# Nanobody design against a bacterial CopG domain protein

The target is a bacterial ribbon-helix-helix protein containing a CopG domain.

Target sequence: MPSRHLSVRIADATFRRLQQRSEALGQPRSRLAERFLDEGLRMEEHPGIVFRPGPAGRRPAIVNGPDVWEVIGVFRELDASGEEAIGETAELTGLDGRQVRAAVRYYADFRREIDEWIERARAEADRAEQDFKRRQTVLA

Starting nanobody, numbered sequentially along the chain: QVQLQESGGGLVQPGGSLRLSCAASGSIFSKLHFGWYRQPPGKQREWVATILKSGSPYYADSVKGRFAISRDNAKNTVYLQMNDLKPEDTAVYYCNAYRRGRESWGQGTQVTVSS

The predicted pose of the binder on its target:
């Protein structure tokens, strides 16, 4: 895995905030700094996308909306394409077209990452459905 | 046109569970995508969950891990299992069916979460 060394001087207050965050999350400062840089650059390139924590890990999401993998999961399953698919996706996810386009543009840049999220989520959803059916059989 | 009828709403205490049902009439059930939406008192309708014709489910962030959407093609019924209910889940819940840009809505069922 190629990597490069980066050395920067930052304000003492910013360093303290990074250190406090590192202690709170139990993550090394260098790993956290790299994450902030990567996410910051992605958000600059993809307006309307933010990153947030979740049980399965940090993930890109529509600001005040669903995760990108959820939007793309719907988008990929539609028979329509282009603008029609964007419109149908927006209706099925409670978004507007601008938000769906932001997710699609992000997906174009990070296709493998989002595909992996979708596959993981599909496996988890299958398990949850099986658990639901088992519980309904017992409670019936 | 498909007709939708929700049922299963009611009054429940925080932490409780309810199961909503959406019965669909018509022969095209298997070709439809379904969703649940809710309208809290004094607020705009918001998306809760979607289940595609393939059975793939999707959820709003506020309900993940607590709600489960499912469909039974043999019974022409969509379900929303709601667990660990909170006061902010109080709303009229609507079932929606979607195909090729056409939507059908049910009349809604009231869910009230209150101690």
């Amino acid at each position: 895995m190629p990597s490069r060394h980066l050395s920067v001087r930052i304000a003492d207050a910013t360093f303290r905030r990074l250190q406090q965050r590192s202690e709170a999350l139990g993550q090394p400062r260098s790993r956290l700094a790299e994450r902030f840089l990567d996410e910051g650059l992605r958000m600059e390139e993809h307006p309307g996308i933010v990153f947030r924590p979740g049980p399965a890990g940090r993930r890109p999401a529509i600001v005040n909306g669903p995760d990108v993998w959820e939007v793309i999961g719907v988008f990929r399953e539609l028979d329509a394409s282009g603008e029609e698919a964007i419109g149908e996706t927006a209706e099925l996810t409670g978004l507007d077209g601008r938000q769906v386009r932001a997710a699609v543009r992000y997906y174009a840049d990070f296709r493998r990452e989002i595909d992996e999220w979708i596959e993981r989520a599909r496996a988890e959803a299958d398990r949850a459905e099986q658990d639901f059916k088992r519980r309904q059989t017992v409670l019936a | 046109q498909v007709q939708l009828q929700e049922s299963g709403g009611g009054l429940v205490q925080p932490g409780g569970s309810l199961r909503l049902s959406c019965a669909a009439s018509g022969s095209i059930f298997s070709k439809l995508h379904f969703g649940w939406y809710r309208q809290p008192p004094g607020k705009q309708r918001e998306w809760v969950a979607t289940i595609l014709k393939s059975g793939s489910p999707y959820y709003a962030d506020s309900v993940k891990g607590r709600f489960a959407i499912s469909r039974d093609n043999a019974k022409n019924t969509v379900y929303l299992q709601m667990n660990d209910l909170k006061p902010e889940d109080t709303a009229v819940y609507y079932c929606n069916a979607y195909r090729r840009g056409r939507e059908s809505w049910g009349q809604g069922t009231q869910v009230t979460v209150s101690s």

All structures here are computed rather than measured, and each change in binding reflects how a structure prediction model rates that variant's interface.

## CDR3 and CDR1

Trial 1 makes p.Asn96Met, which comes out ahead of the starting design in the prediction. The binder's Asn96, in CDR3, has no consistent contact with the target, whereas methionine just reaches target Glu91. A longer, flexible, nonpolar side chain may cover some of the glutamate's aliphatic stem, although so light a contact explains the gain only in part. Met96 is carried forward, and this design becomes the incumbent, the best so far.

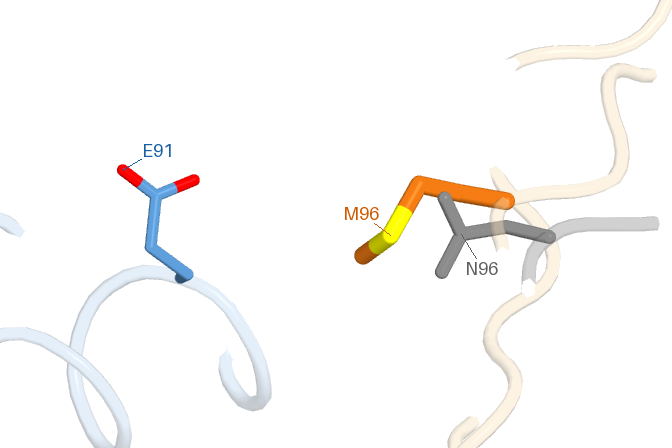
Binder p.Asn96Met is shown beside target Glu91, with the old side chain in gray, the new one in orange and the target in blue. These views use one predicted model apiece and draw its polar contacts as dashes; some don't hold up in repeat predictions, and the text doesn't count them.

In trial 2, p.His33Ser + p.Gly101Val scores far below the incumbent and is discarded. The binder's His33, in CDR1, rests against target Leu78 and Leu92, and Gly101 in CDR3 grazes target Glu88. The variant cannot be placed on the target with confidence, so its new contacts are unknown. Serine may be too small to cover the two leucines, or valine may restrict a loop that needs glycine's flexibility. The trial does not separate these possibilities.

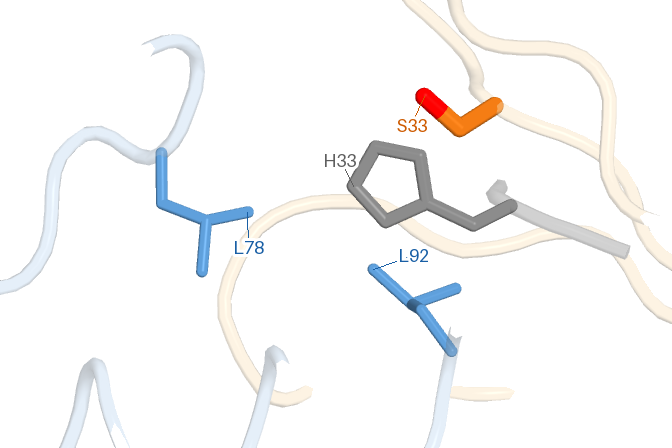
Binder p.His33Ser is shown with target Leu78 and Leu92.

Trial 3, p.Arg100Asn, leaves predicted binding essentially unchanged. Both arginine and asparagine at this CDR3 position only brush target Glu88. A positive charge might seem useful beside a glutamate, but the arginine forms no salt bridge, which may be why its removal costs so little. The incumbent stays.

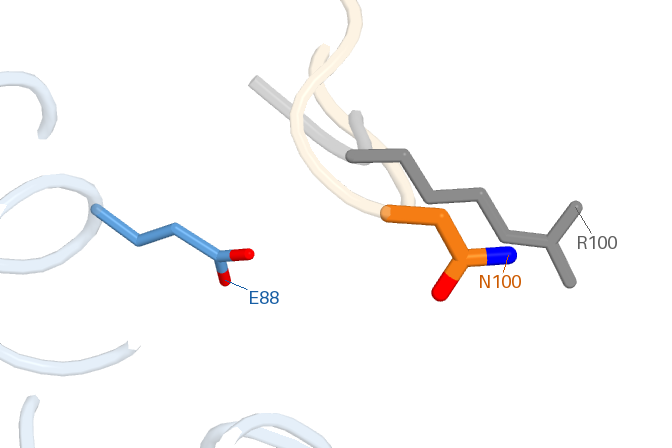
Binder p.Arg100Asn is shown with target Glu88.

Trial 4 combines p.His33Lys + p.Ser54Val, and predicted binding is much weaker. The incumbent has His33 against target Leu78 and Leu92, and Ser54 of CDR2 hydrogen-bonded to target Glu77; the variant has no reliable binding geometry. Lysine would bring a charge to a hydrophobic patch, and valine has no hydroxyl to offer the glutamate. Both His33 replacements have now fared badly, but each came with a second change, so the histidine's importance remains an inference. Neither replacement is kept.

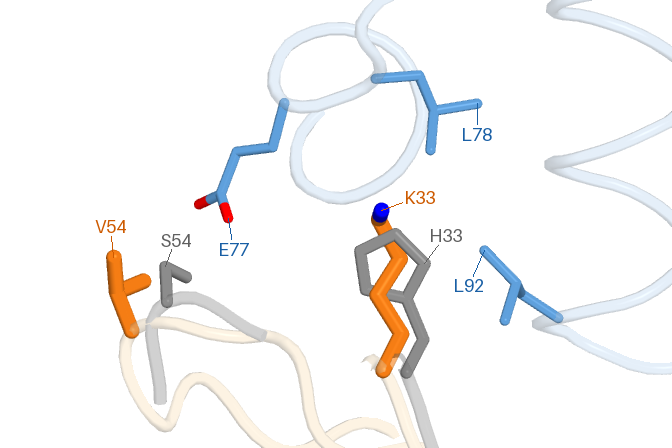
Binder p.His33Lys + p.Ser54Val is shown with target Glu77, Leu78 and Leu92.

## CDR2 and the helix bearing target Glu70 to Glu77

The pair in trial 5, p.Ser56Asn + p.Tyr58Arg, is predicted to be severely damaging and is dropped. In the incumbent's CDR2, Ser56 donates a hydrogen bond to target Glu77, and the Tyr58 ring lies across target Glu70, Gly73 and Val74. With both replaced, the model finds no convincing complex. A glycine leaves a shallow space on a helix surface that a flat ring can fill, so losing the tyrosine is a plausible cause, though this pair alone cannot show it.

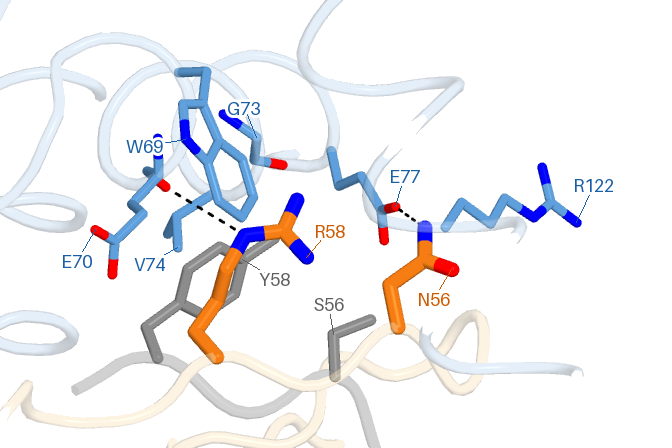
Binder p.Ser56Asn + p.Tyr58Arg is shown with target Trp69, Glu70, Gly73, Val74, Glu77 and Arg122.

Trial 6 tests p.Tyr58Phe, which comes out behind in the prediction. Phenylalanine still lies against target Glu70, Gly73 and Val74, but the nanobody shifts on the target. Its framework Asp61 loses a salt bridge to target Arg52, while its Lys64 moves away from that same arginine, easing a like-charge approach. The tyrosine hydroxyl may help set the binder's orientation, although the local contacts do not show how. Tyr58 is retained.

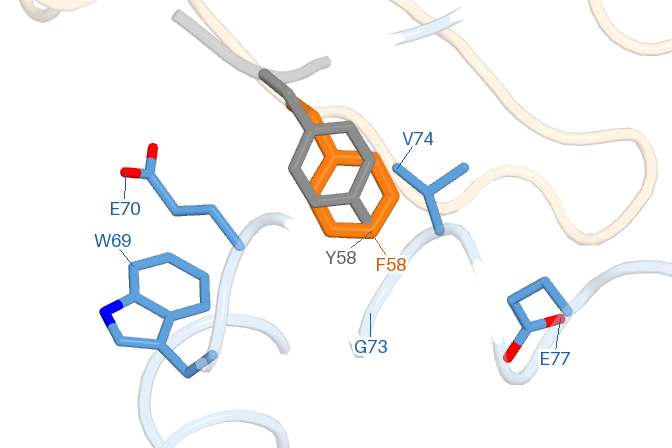
Binder p.Tyr58Phe is shown with target Trp69, Glu70, Gly73, Val74 and Glu77.

With p.Tyr58Asn, trial 7 falls far behind the incumbent in the prediction and is set aside. The ring that covered target Glu70, Gly73 and Val74 is gone, and no dependable placement remains. Asparagine can form hydrogen bonds but offers little surface for packing. Comparison with phenylalanine suggests that the ring matters more than the polar group.

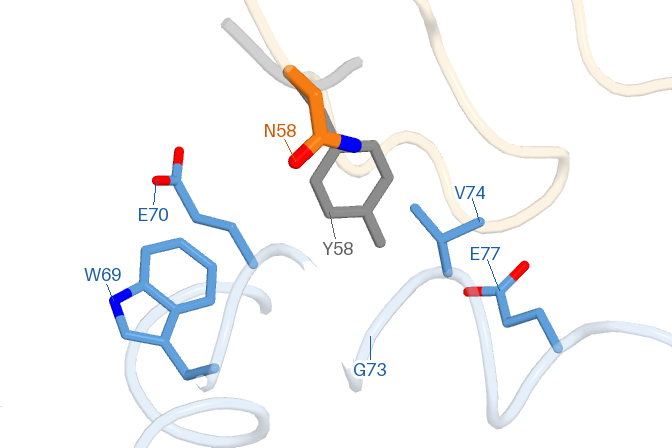
Binder p.Tyr58Asn is shown with target Trp69, Glu70, Gly73, Val74 and Glu77.

The replacement in trial 8, p.Lys53Arg, is predicted to be tolerated, with no real gain. Lysine and arginine at this CDR2 position each form a salt bridge with Asp79, in a loop of the target. Either long, positively charged side chain appears able to do the job, and the incumbent keeps its lysine.

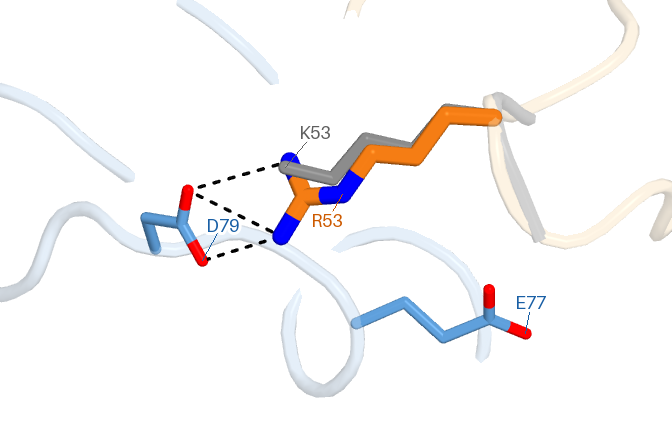
Binder p.Lys53Arg is shown with target Glu77 and Asp79.

Trial 9 takes p.Tyr58Arg on its own, and it scores far below the incumbent. Once again, removing the ring from target Glu70, Gly73 and Val74 leaves the complex without a trustworthy structure. Nearby glutamates might seem to invite an arginine, but charge apparently cannot substitute for aromatic packing here. This replacement is enough to account for the result of trial 5, leaving the effect of Asn56 unknown. It is not adopted.

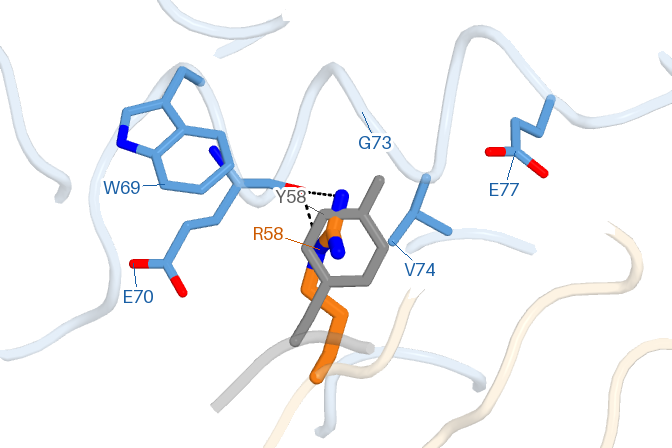
Binder p.Tyr58Arg is shown with target Trp69, Glu70, Gly73, Val74 and Glu77.

## CDR3 beside target Glu91

Predicted binding is stronger in trial 10, with p.Arg100Asn + p.Glu103Asn. The binder's Glu103 presses against target Glu91, placing two negative charges together, whereas Asn103 makes a hydrogen bond to it. Position 100 gives up its faint contact with target Glu88, and the binder's Tyr58 gains a hydrogen bond to the backbone of target Gly73. Since p.Arg100Asn alone made no difference in trial 3, the likely source of the gain is the exchange of repulsion for a hydrogen bond at position 103. Both asparagines enter the incumbent.

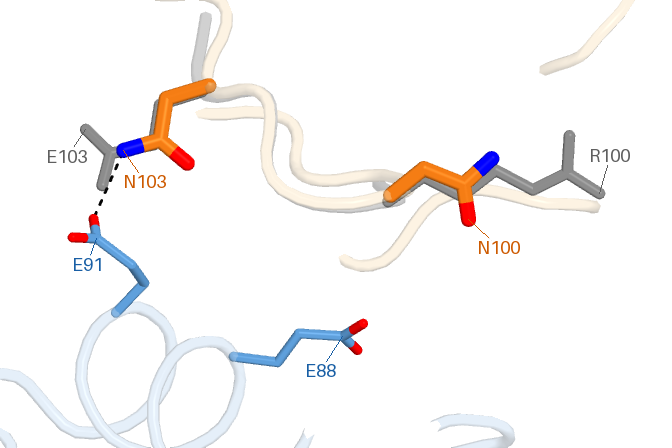
Binder p.Arg100Asn + p.Glu103Asn is shown with target Glu88 and Glu91.

## CDR2 around target Glu77

Trial 11, p.Ser54Asn + p.Ser56Tyr, scores about level with the incumbent. Both binder serines hydrogen-bond to target Glu77, and Asn54 preserves that link. Tyr56 instead reaches another part of the target, lying against Arg122 and Ala125 and hydrogen-bonding to Asp126. Meanwhile, the binder's His33 loses contact with target Leu78, and its Tyr58 loses a hydrogen bond that it makes to target Glu77 in the incumbent. The gains and losses may simply cancel, and the serines stay.

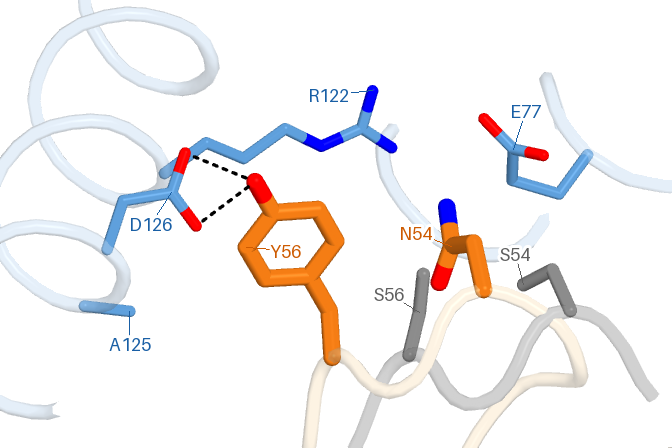
Binder p.Ser54Asn + p.Ser56Tyr is shown with target Glu77, Arg122, Ala125 and Asp126.

For trial 12, the replacements are p.Leu52Val + p.Tyr59Leu, and predicted binding is weaker. Valine keeps the contacts of binder Leu52 with target Val74 and Glu77, while Leu59 loses the tyrosine's marginal contact with target Glu70. Binder Ser56 and Tyr58 both lose their hydrogen bonds to Glu77, and Tyr58 also loses its bond to the Gly73 backbone. A new hydrogen bond from binder Tyr98 to target Glu88 does not appear to compensate. The shorter valine may seat CDR2 differently, but neither replacement is isolated, and neither is kept.

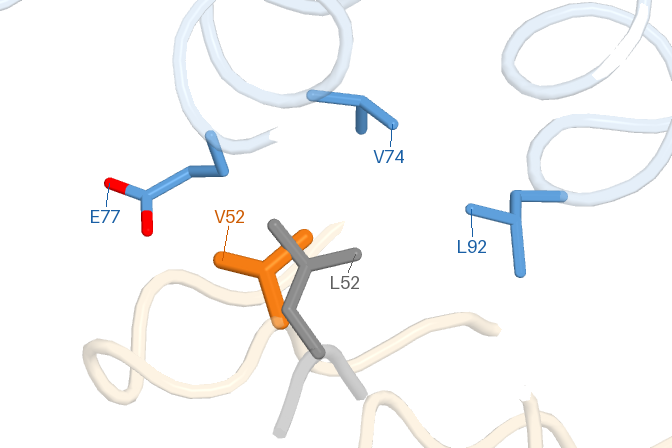
Binder p.Leu52Val is shown with target Val74, Glu77 and Leu92.

Trial 13 introduces p.Leu52Asn + p.Ser56Tyr, a pair predicted to be very damaging. It replaces the leucine lying against target Val74 and Glu77 and a serine bonded to Glu77, and the binder's position becomes uncertain. Tyr56 was tolerated alongside Asn54 in trial 11, so suspicion falls mainly on Asn52, a polar amide facing a nonpolar valine. A combined effect is also possible. The incumbent is unchanged.

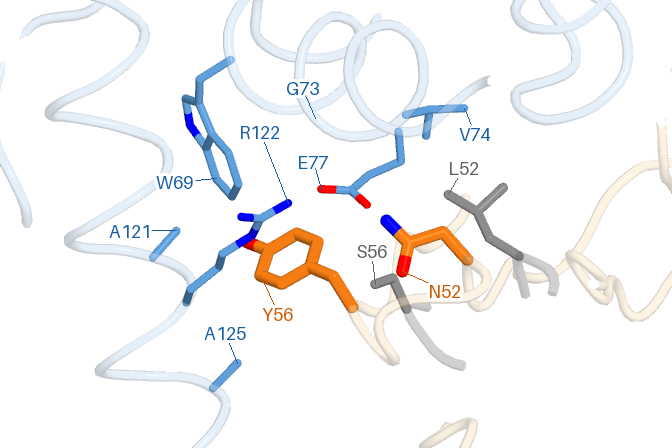
Binder p.Leu52Asn + p.Ser56Tyr is shown with target Trp69, Gly73, Val74, Glu77, Ala121, Arg122 and Ala125.

In trial 14, p.Tyr59Ser comes out roughly even in the prediction and is not carried forward. Serine, like tyrosine, makes only glancing contact with target Glu70, and the loss of the hydrogen bond from binder Tyr58 to the target's Gly73 backbone has no evident cost. Position 59 seems not to need a ring, which points tentatively to Val52 as the problem in trial 12.

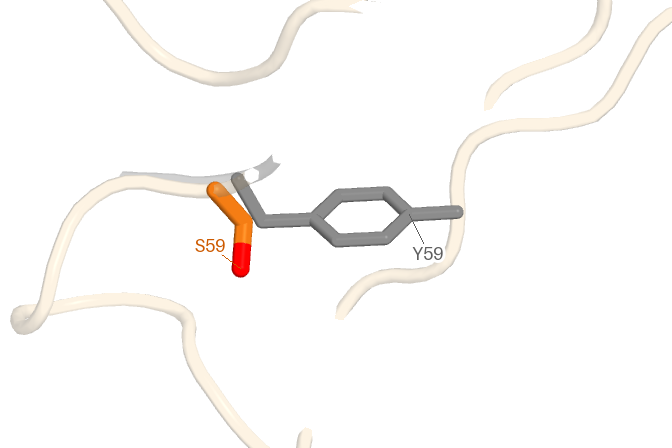
Binder p.Tyr59Ser is shown with no target residue close enough to be drawn.

## CDR3 near target Glu88 and CDR2 near target Glu77

Trial 15 makes p.Tyr98Val, which scores far above the incumbent. Tyr98 in CDR3 lies against target Glu88, Glu91 and Leu92, and valine retains the contacts with Glu88 and Leu92. The binder's Met96 now packs against Glu91, and the backbone of its Gly101 gains hydrogen bonds to target Glu84 and Glu88. Binder Tyr58 loses its hydrogen bonds to target Gly73 and Glu77, yet the overall prediction improves. The bulky ring may have been holding CDR3 away from the target, with the compact valine letting the loop settle closer. Val98 joins the incumbent.

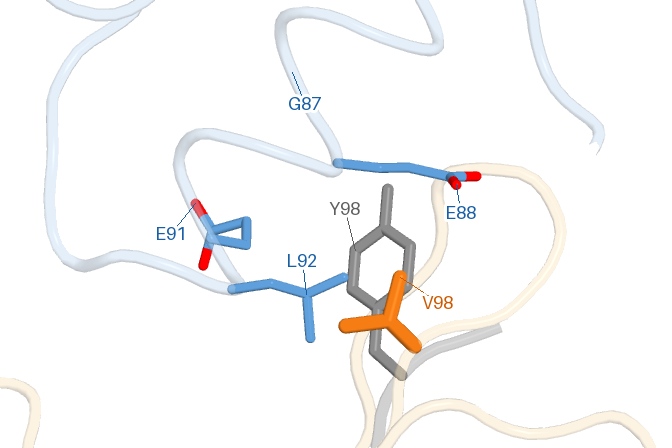
Binder p.Tyr98Val is shown with target Gly87, Glu88, Glu91 and Leu92.

Trial 16, p.Ser54Ala, makes little difference to predicted binding. The serine's hydrogen bond to target Glu77 gives way to a slight touch from alanine. That bond seems dispensable, perhaps because binder Ser56 also engages the glutamate. This makes the missing hydroxyl an unlikely sole cause of the result in trial 4, though valine's bulk could still have mattered there. Ser54 is retained.

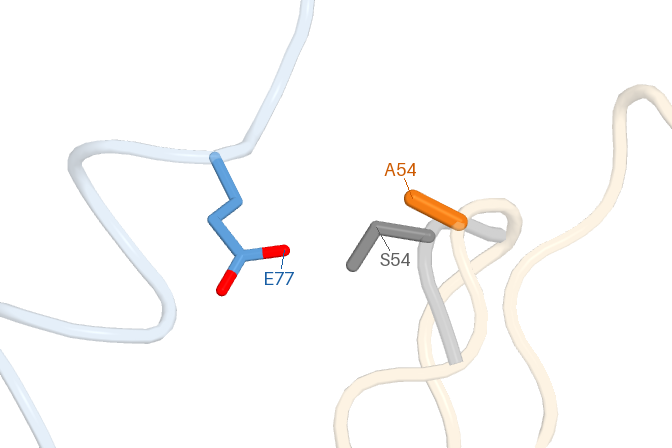
Binder p.Ser54Ala is shown with target Glu77.

## The interface as a whole

The best design overall is that of trial 15, carrying p.Asn96Met + p.Tyr98Val + p.Arg100Asn + p.Glu103Asn, all in CDR3. Its predicted binding is much stronger than that of the starting nanobody, and its interface is modelled with confidence.

Final sequence: QVQLQESGGGLVQPGGSLRLSCAASGSIFSKLHFGWYRQPPGKQREWVATILKSGSPYYADSVKGRFAISRDNAKNTVYLQMNDLKPEDTAVYYCMAVRNGRNSWGQGTQVTVSS

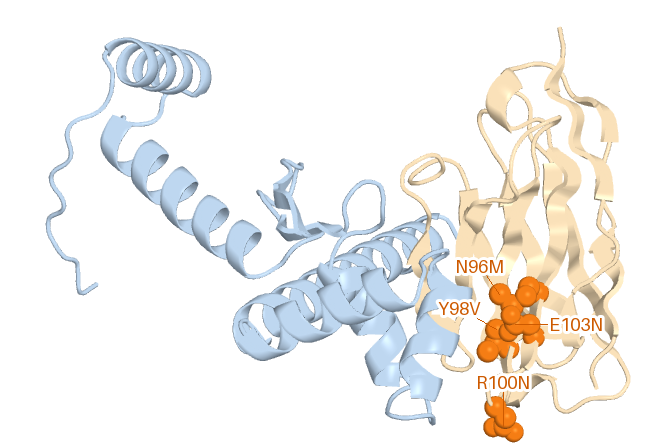
The whole final complex is shown with the target in pale blue, the binder in pale orange and the side chains that differ from the start as orange spheres.

Against the target's Glu70, Gly73 and Val74, the predictions favor an aromatic ring at binder position 58, with tyrosine ahead of phenylalanine. They also favor keeping Leu52 against target Val74 and His33 against target Leu78 and Leu92, although those positions were changed only in pairs. Binder Tyr37, Trp47 and Thr50 hydrogen-bond to the target backbone at Glu91 and Leu92, and Asp61 and Lys64 pair with target Arg52 and Glu70; these five were never varied.

Along the acidic stretch from target Glu84 to Glu91, the predictions favor a close-fitting CDR3: methionine at 96, a compact nonpolar residue at 98 and a neutral hydrogen-bonding residue at 103, with the backbone at 100 and 101 free to meet the glutamates. Binder position 53 accepts lysine or arginine opposite target Asp79, and positions 54, 56, 59 and 100 allow some variation. The predictions argue against losing the ring at 58, a bulky ring at 98, a negative charge facing target Glu91 and, less certainly, a shorter or polar side chain at 52.